Fitting a nanobody to a bacterial helix-turn-helix protein

How can a binder cover an oily patch of helix while accommodating the charges at its edge? That is the problem posed by this site on a bacterial HTH iclR-type domain-containing protein, where aromatic and aliphatic side chains lie beside acidic and basic ones and flanking loops offer exposed backbone. The binder is a 120-residue nanobody. Every structure and outcome here reflects a computer prediction, and none comes from the bench.

The target sequence, possibly one domain of the protein: MSQNSDAELTPSSPRFTPVQGQYLAFIYAYTQVLGRPPAEADLQRYFHVTPPSVHQMVLTLERLGLLSRQPGVARSIRLLAPPEALPLLRSPDHQPVKSSVQRY

The starting nanobody: QVQLQESGGGLVQAGGSLRLSCAASGSKKSIDDGGWYRQAPGKEREFVAGIFIGDFTFYADSVKGRFTISRDNDTVYLQMNSLKPEDTAVYYCAANDDRGPRPPFRNLYWGQGTQVTVSS

Backbone model:
Amino acid sequence: MSQNSDAELTPSSPRFTPVQGQYLAFIYAYTQVLGRPPAEADLQRYFHVTPPSVHQMVLTLERLGLLSRQPGVARSIRLLAPPEALPLLRSPDHQPVKSSVQRY
Amino acid sequence: QVQLQESGGGLVQAGGSLRLSCAASGSKKSIDDGGWYRQAPGKEREFVAGIFIGDFTFYADSVKGRFTISRDNDTVYLQMNSLKPEDTAVYYCAANDDRGPRPPFRNLYWGQGTQVTVSS
């Protein structure tokens, strides 16, 4: 019962927020196409967000058990969420992150 | 089913240019996500350049400023300028098959490769 921090994968039961899902989907797609994990700078450029915002998101995803990384080591992200659970990646212009980034 | 065919490889002197093409055929005529990789003899295959949906591009540090990836509907290009002997390799195209309504990017298809040789 205590581990019901319960990641939600659909609107009725999402394991992660829509914004978080897009980060995971990008990490997956980037790794599949390029054969190595993205650096945080790649996330900054794709999602049009600041370095501190990307870093906080990466830390949040790590805390939630959705990825692992080695602190201070570039491109060390390893996705822990199953690929089947990930949303379809949206293009940079259609990201839900745009509304989230505008909130403080 | 997507089939990828690379072309444009060959022999060129250092400082020269080549343009590689990767054409998709079969049941899918467009490429949503694609990339170029290369493998020199005795080395691991390495990433060179990639292009995602929305024409978002990525480059390995070793080729930034010299190589440009681009695409139209069914073809991905790699313009390679200021070529160096260390760019000598077999270049492979890879692309996603975005055929299903809800695919994670699961099916990466590969071409058979095209040889690029840069003489010093």

Residues are numbered sequentially along each chain, without an antibody numbering scheme. Every swap is in the binder, and each design is compared with the parent sequence, meaning the best so far.

At the start, the binder's CDR2 loop lays Phe52, Phe56 and Phe58 over target Phe26, Ala29, Tyr30, Val33, Leu34, Asp42, Arg45 and Tyr46. Framework Tyr37 and Phe47 meet target Leu34, while Phe105 in CDR3 rests against target Tyr28 and Ala29.

The first design combines p.Phe52Ile and p.Phe105His and gives a large predicted gain. Ile52 keeps target Ala29 and Tyr30 but gives up the ring's reach to Phe26, Val33 and Leu34. His105 leaves target Tyr28 and Ala29 and only grazes Glu84. Binder Tyr37 also loses contacts, but the backbone of Ile53 gains a hydrogen bond to target Tyr46, its side chain meets Leu89, and binder Phe56 reaches Phe26. CDR2 appears to settle differently, though this design cannot apportion credit between the swaps. Both enter the parent sequence.

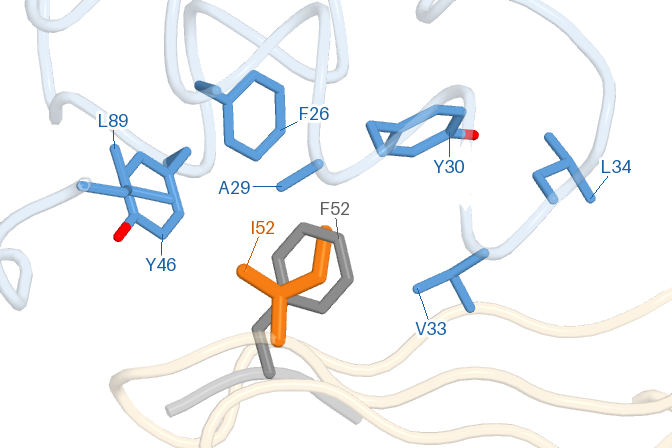
The p.Phe52Ile swap near target Phe26, Ala29 and Tyr30, with the old side chain gray, the new one orange and target residues blue. Each close-up shows one of several predicted models, with close polar atoms joined by dashes; the discussion ignores those that don't recur across predictions.

In CDR1, p.Gly34Met is predicted to be strongly deleterious. The glycine just brushes target Val33, and with methionine the complex cannot be placed reliably. There may be no room for a side chain here.

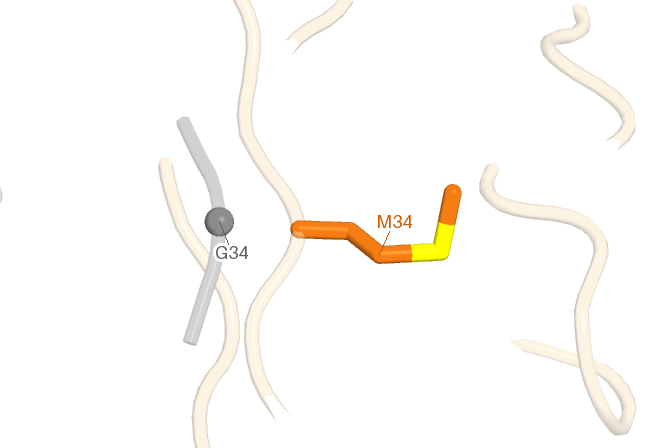
The p.Gly34Met swap, with no target residue close enough to draw.

With p.Asp97Gly in CDR3, predicted affinity rises. Neither residue holds a lasting contact with the target, and the backbone of binder Arg106 even loses a hydrogen bond to target Tyr28. The contacts do not explain the gain, though removing a charge or freeing the loop might. Gly97 is carried forward.

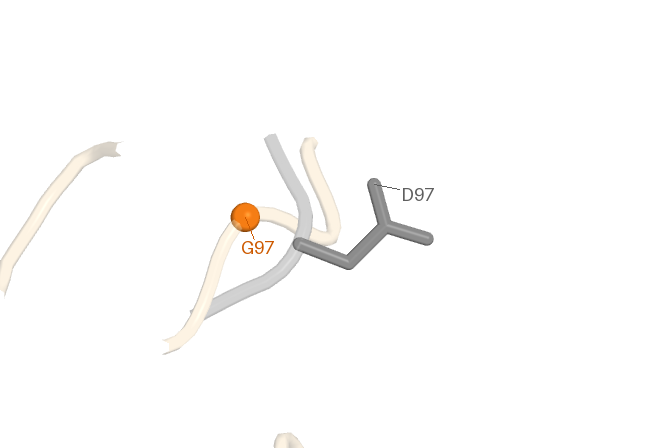
The p.Asp97Gly swap, with no target residue in drawing range.

On this updated parent sequence, p.Gly34Met ranks far worse. Methionine gets no more from target Val33 than glycine does, while binder Ile52 loses Ala29 and Tyr30 and binder Phe56 also loses Tyr30. The added bulk probably disturbs the seating of CDR2.

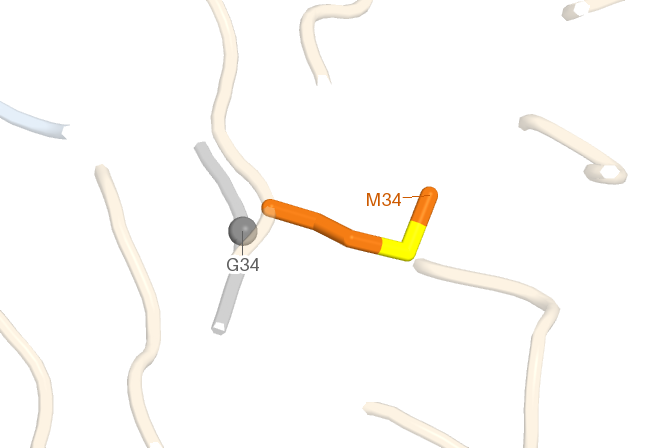
The p.Gly34Met swap in the Gly97 background, with no target residue near enough to show.

The swap p.Phe56Leu is predicted to impair binding. The phenyl ring spans target Phe26, Tyr30, Asp42, Arg45 and Tyr46, whereas leucine retains only Tyr46. Binder Ile52 shifts from target Tyr30 toward Val33 and Tyr46. Hydrophobicity alone seems insufficient at position 56, where a broad, flat ring can bridge separate parts of the site.

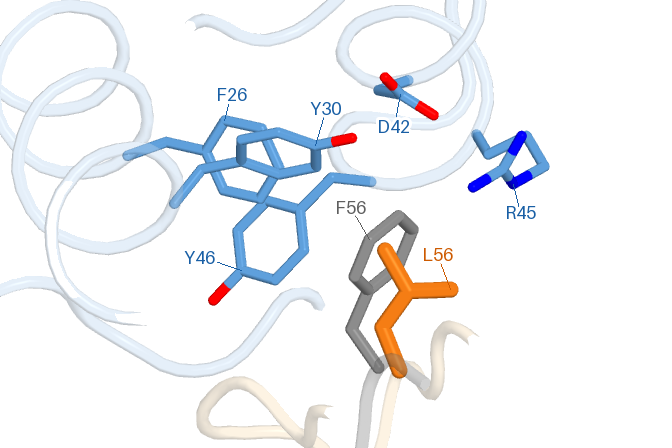
The p.Phe56Leu swap among target Phe26, Tyr30, Asp42, Arg45 and Tyr46.

In CDR3, p.Pro104Leu is predicted to be neutral. The proline's contact with target Tyr28 disappears, as does that of binder Ile53 with Leu89. In exchange, binder Asp98 meets target Leu88, and binder Tyr37 and Leu108 form hydrogen bonds with Leu34 and Gln32, respectively. These changes may cancel, and the parent sequence keeps proline.

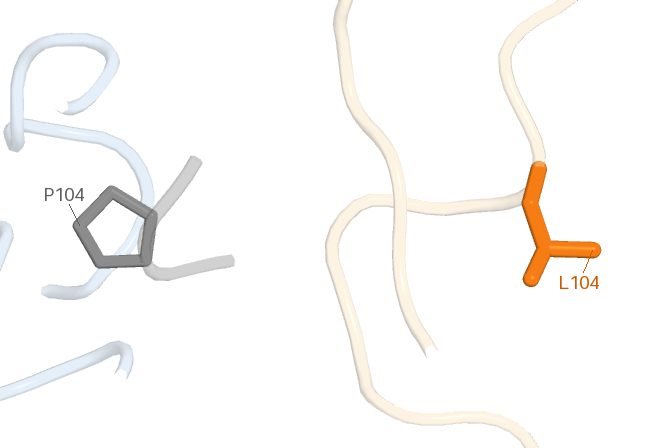
The p.Pro104Leu swap, with the old binder laid onto the new pose and no target residue close enough to draw.

Predicted affinity holds about level with p.Arg102Lys. Neither basic side chain engages the target steadily, and a new hydrogen bond from binder Tyr37 to the backbone of target Leu34 brings no evident benefit. This conservative swap is not kept.

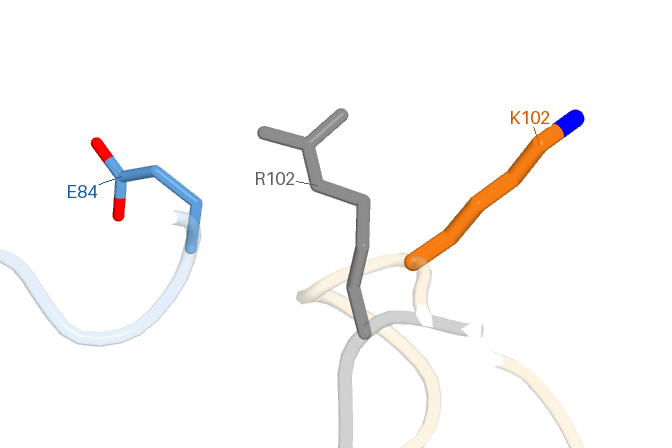
The p.Arg102Lys swap near target Glu84.

The design with p.Leu108Asp shows a large predicted loss. Leucine, at the end of CDR3, only skims target Gln32, and aspartate finds no stable partner. Binder Arg106 gains contact with Gln32, while Ile52 trades target Tyr30 for Val33. So light a contact hardly accounts for the loss. Leucine may support the loop, or a charge may be costly beside this nonpolar patch.

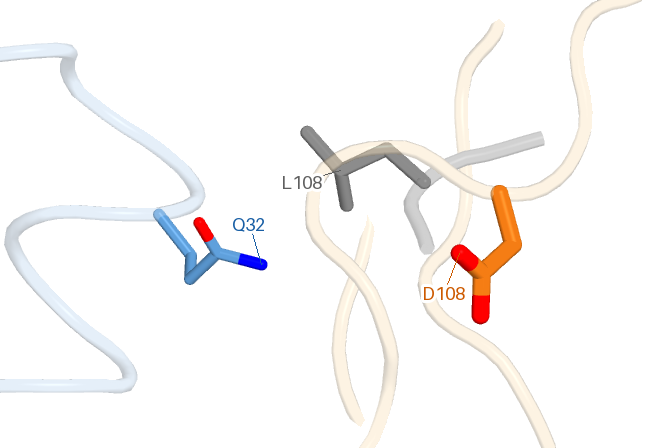
The p.Leu108Asp swap beside target Gln32.

In CDR2, p.Thr57Tyr ranks worse. The threonine's backbone hydrogen bond to target Arg45 gives way to a glancing touch. Its neighbors lose ground too, Phe56 leaving target Tyr30 and Phe58 leaving Val33, although binder Leu108 picks up Val33. A side chain can matter even when the bond belongs to the backbone, here perhaps because branched threonine favors a suitable strand shape.

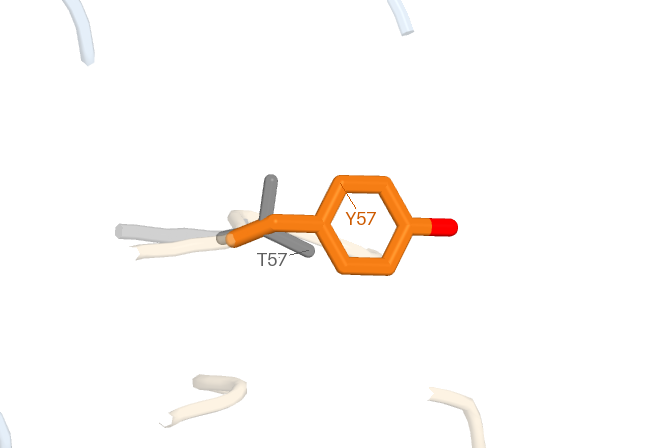
The p.Thr57Tyr swap, with no target residue within drawing distance.

Together, p.Pro103Gly and p.His105Ser are predicted to be deleterious. Pro103 leans on target Leu88, and glycine forfeits that contact, while position 105 is unengaged with either residue. Losing proline's nonpolar surface and rigidity is a plausible cause, but the swaps are not separated.

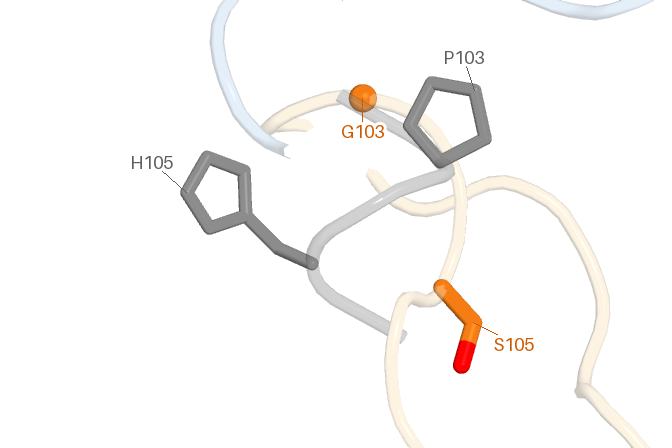
The p.Pro103Gly and p.His105Ser swaps, with the old binder laid onto the new pose and no target residue close enough to draw.

Pairing p.Gly34Pro with p.Phe56Met makes predicted affinity fall steeply. No dependable binding arrangement emerges, so the new contacts cannot be read. Proline constrains the backbone where glycine sat near target Val33, and methionine removes the ring that spanned target Phe26 and Tyr46. Either could be responsible.

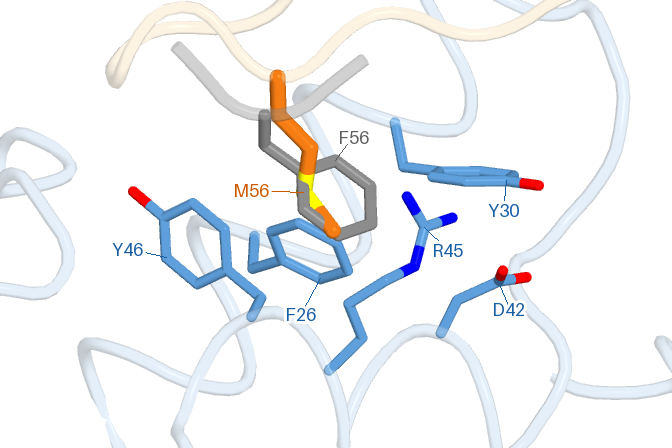
The p.Phe56Met swap with target Phe26, Tyr30, Asp42, Arg45 and Tyr46.

The combination of p.Pro103Ala and p.Arg106Phe ranks far worse. Alanine preserves the contact with target Leu88, but phenylalanine loses arginine's light touches on Tyr28, Gln32 and Leu88. Binder Phe56 slips off target Tyr30, while Tyr37 gains a hydrogen bond to the Leu34 backbone. Keeping Leu88 is not enough, and a change in CDR3 shape from either swap may be the cause.

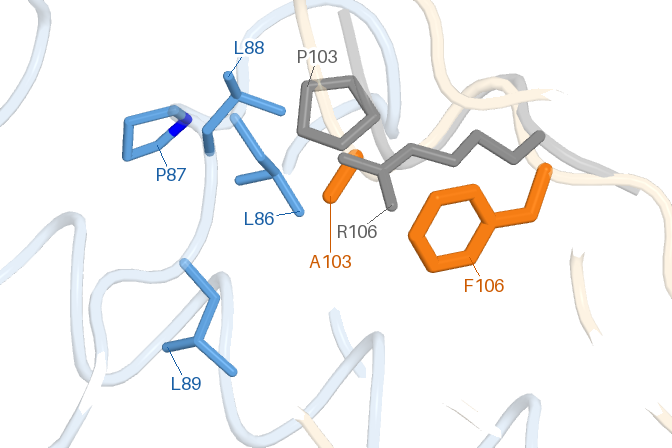
The p.Pro103Ala and p.Arg106Phe swaps beside target Leu86, Pro87, Leu88 and Leu89.

At the CDR2 turn, p.Gly54Arg brings a predicted loss. Glycine lies just within reach of target Ser91 and Pro92, whereas arginine settles against Tyr46. The added contact does not explain the decline. The turn may need the backbone angles that glycine adopts easily.

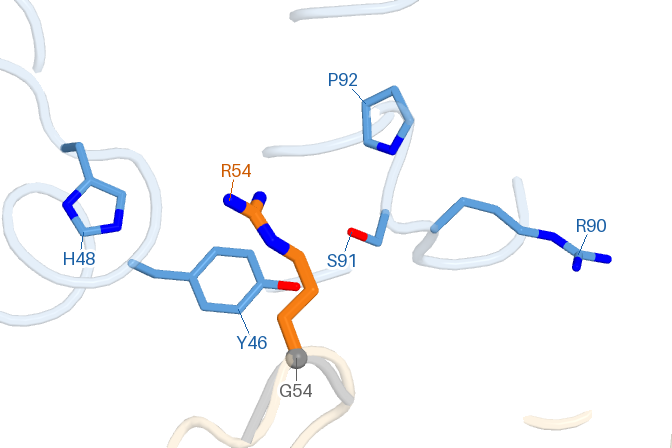
The p.Gly54Arg swap near target Tyr46, Ser91 and Pro92.

The design carrying p.Arg102His and p.Pro103Gly is predicted to impair binding. Position 102 remains without a steady partner, and glycine again gives up target Leu88. Every replacement of Pro103 has accompanied a loss, which casts suspicion on that change, although it is never made alone.

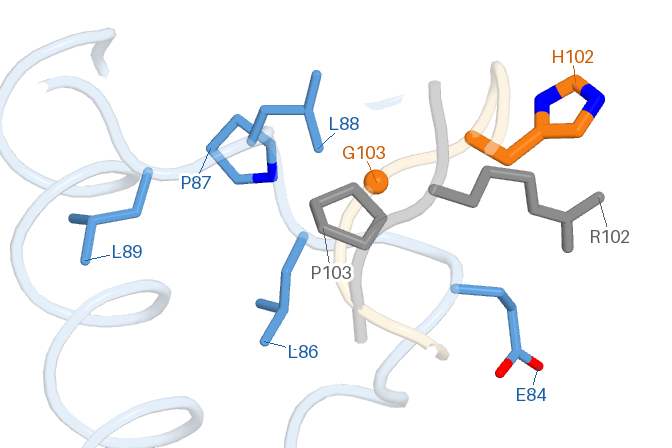
The p.Arg102His and p.Pro103Gly swaps near target Glu84, Pro87 and Leu88.

With p.Ile52Phe, the design ranks far worse. Isoleucine now contacts target Phe26, Ala29 and Tyr30, and the restored ring extends this to Val33 and Leu34. Binder Ile53 and Phe58 gain contacts too. However, Ile53 loses its backbone hydrogen bond to target Tyr46, and binder Phe56 loses Phe26 and Tyr30. This reversal isolates position 52 and supports a major role for isoleucine in the first design's gain. The larger ring touches more but apparently keeps its neighbors from their better positions.

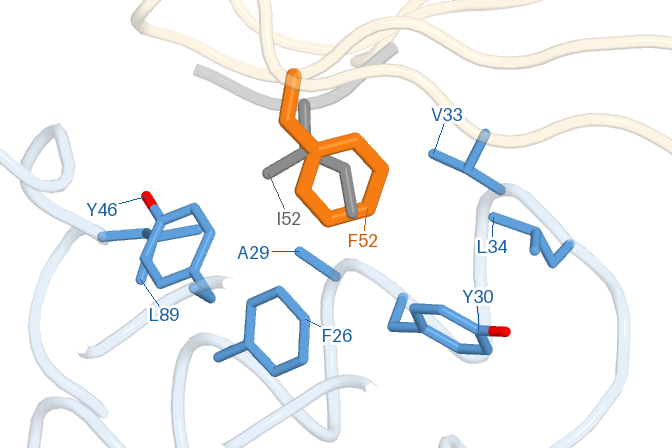
The p.Ile52Phe swap against target Phe26, Ala29, Tyr30, Val33 and Leu34.

The CDR2 swap p.Phe58Glu is predicted to be beneficial. Phenylalanine covers target Tyr30, Val33 and Leu34. Glutamate keeps only Leu34 of these but forms a salt bridge with target Arg45, and binder Arg106 gains contact with Tyr28. The ion pair seems to outweigh both the lost nonpolar surface and the like charge of nearby target Asp42. Glu58 joins the parent sequence.

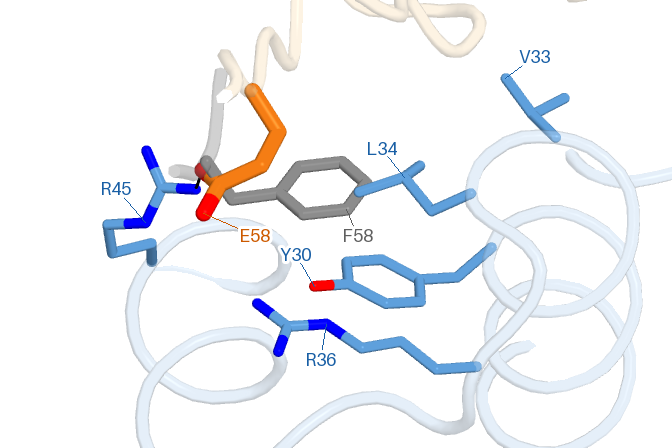
The p.Phe58Glu swap with target Tyr30, Val33, Leu34 and Arg45.

Combining p.His105Ser and p.Arg106Leu is predicted to be neutral. In this parent sequence, Arg106 lies against target Tyr28 and hydrogen bonds with Gln32 and the backbone of Leu86 and Pro87, all of which leucine loses. Ser105, unlike the unengaged histidine, brushes target Thr31, Gln32 and Gly35, and binder Pro104 takes up Tyr28. Arginine's network thus looks replaceable, at least in this pairing. Neither swap is kept.

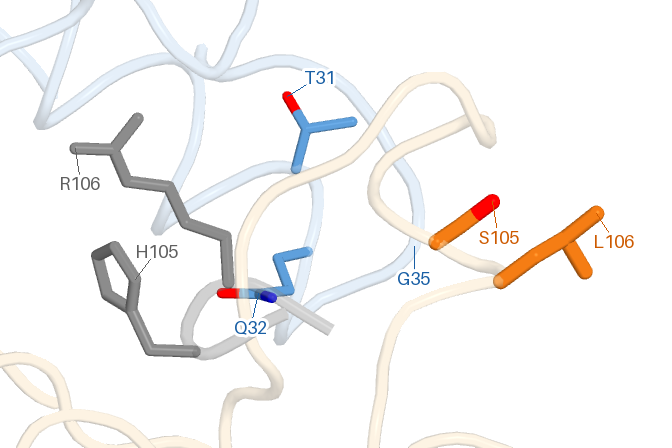
The p.His105Ser and p.Arg106Leu swaps near target Thr31, Gln32 and Gly35, with the old binder laid onto the new pose.

The swaps p.Gly50Arg and p.Arg99Asp together give a large predicted loss, and the position of the binder becomes uncertain. Gly50 in CDR2 sits at the fringe of target Val33, while Arg99 in CDR3 has no regular partner. A long, charged side chain could crowd the nonpolar patch, but the charge reversal at 99 may also contribute.

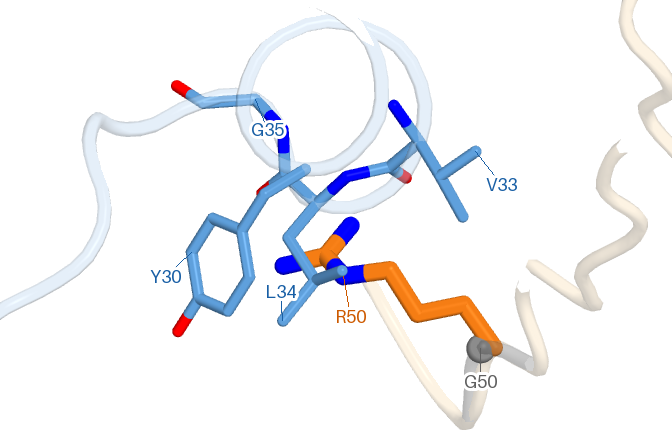
The p.Gly50Arg swap near target Tyr30, Val33, Leu34 and Gly35, with the variant laid onto the earlier design's pose.

The best design overall carries p.Phe52Ile, p.Phe58Glu, p.Asp97Gly and p.Phe105His. It ranks far better than the start, and its interface is predicted with confidence.

Its sequence: QVQLQESGGGLVQAGGSLRLSCAASGSKKSIDDGGWYRQAPGKEREFVAGIIIGDFTEYADSVKGRFTISRDNDTVYLQMNSLKPEDTAVYYCAANGDRGPRPPHRNLYWGQGTQVTVSS

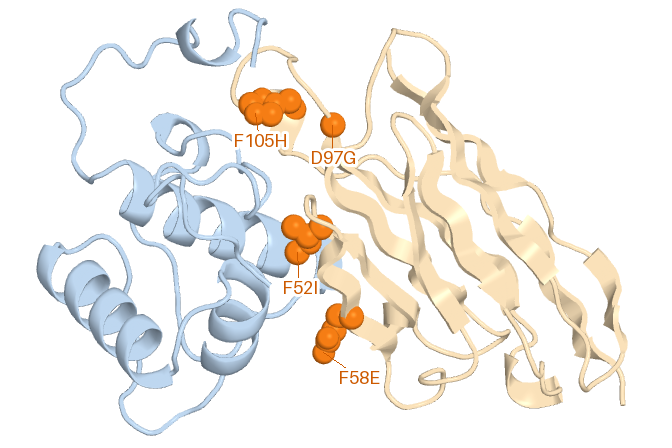
The whole final complex, with the target pale blue, the binder pale orange and side chains that differ from the start as orange spheres.

For this target, the predictions favor an interface carried by CDR2. They favor a compact, branched hydrophobe at binder position 52 against target Phe26, Ala29 and Tyr30, an aromatic ring at 56 reaching across to Tyr46, and glutamate at 58 to pair with Arg45. The backbones of binder Ile53 and Thr57 add hydrogen bonds to target Tyr46 and Arg45, while framework Tyr37 and Phe47 meet Val33 and Leu34.

In CDR3, the predictions favor glycine over aspartate at 97, leucine over aspartate at 108 and, less certainly, proline at 103, which ends up against target Glu84. Positions 102 and 104 tolerate the single swaps tried. The changes to avoid are phenylalanine at 52, leucine at 56, tyrosine at 57, and bulky replacements for binder Gly34, Gly54 and possibly Gly50. Throughout, added contact is no guarantee of better predicted binding, and a swap is best judged together with its effect on the neighboring residues.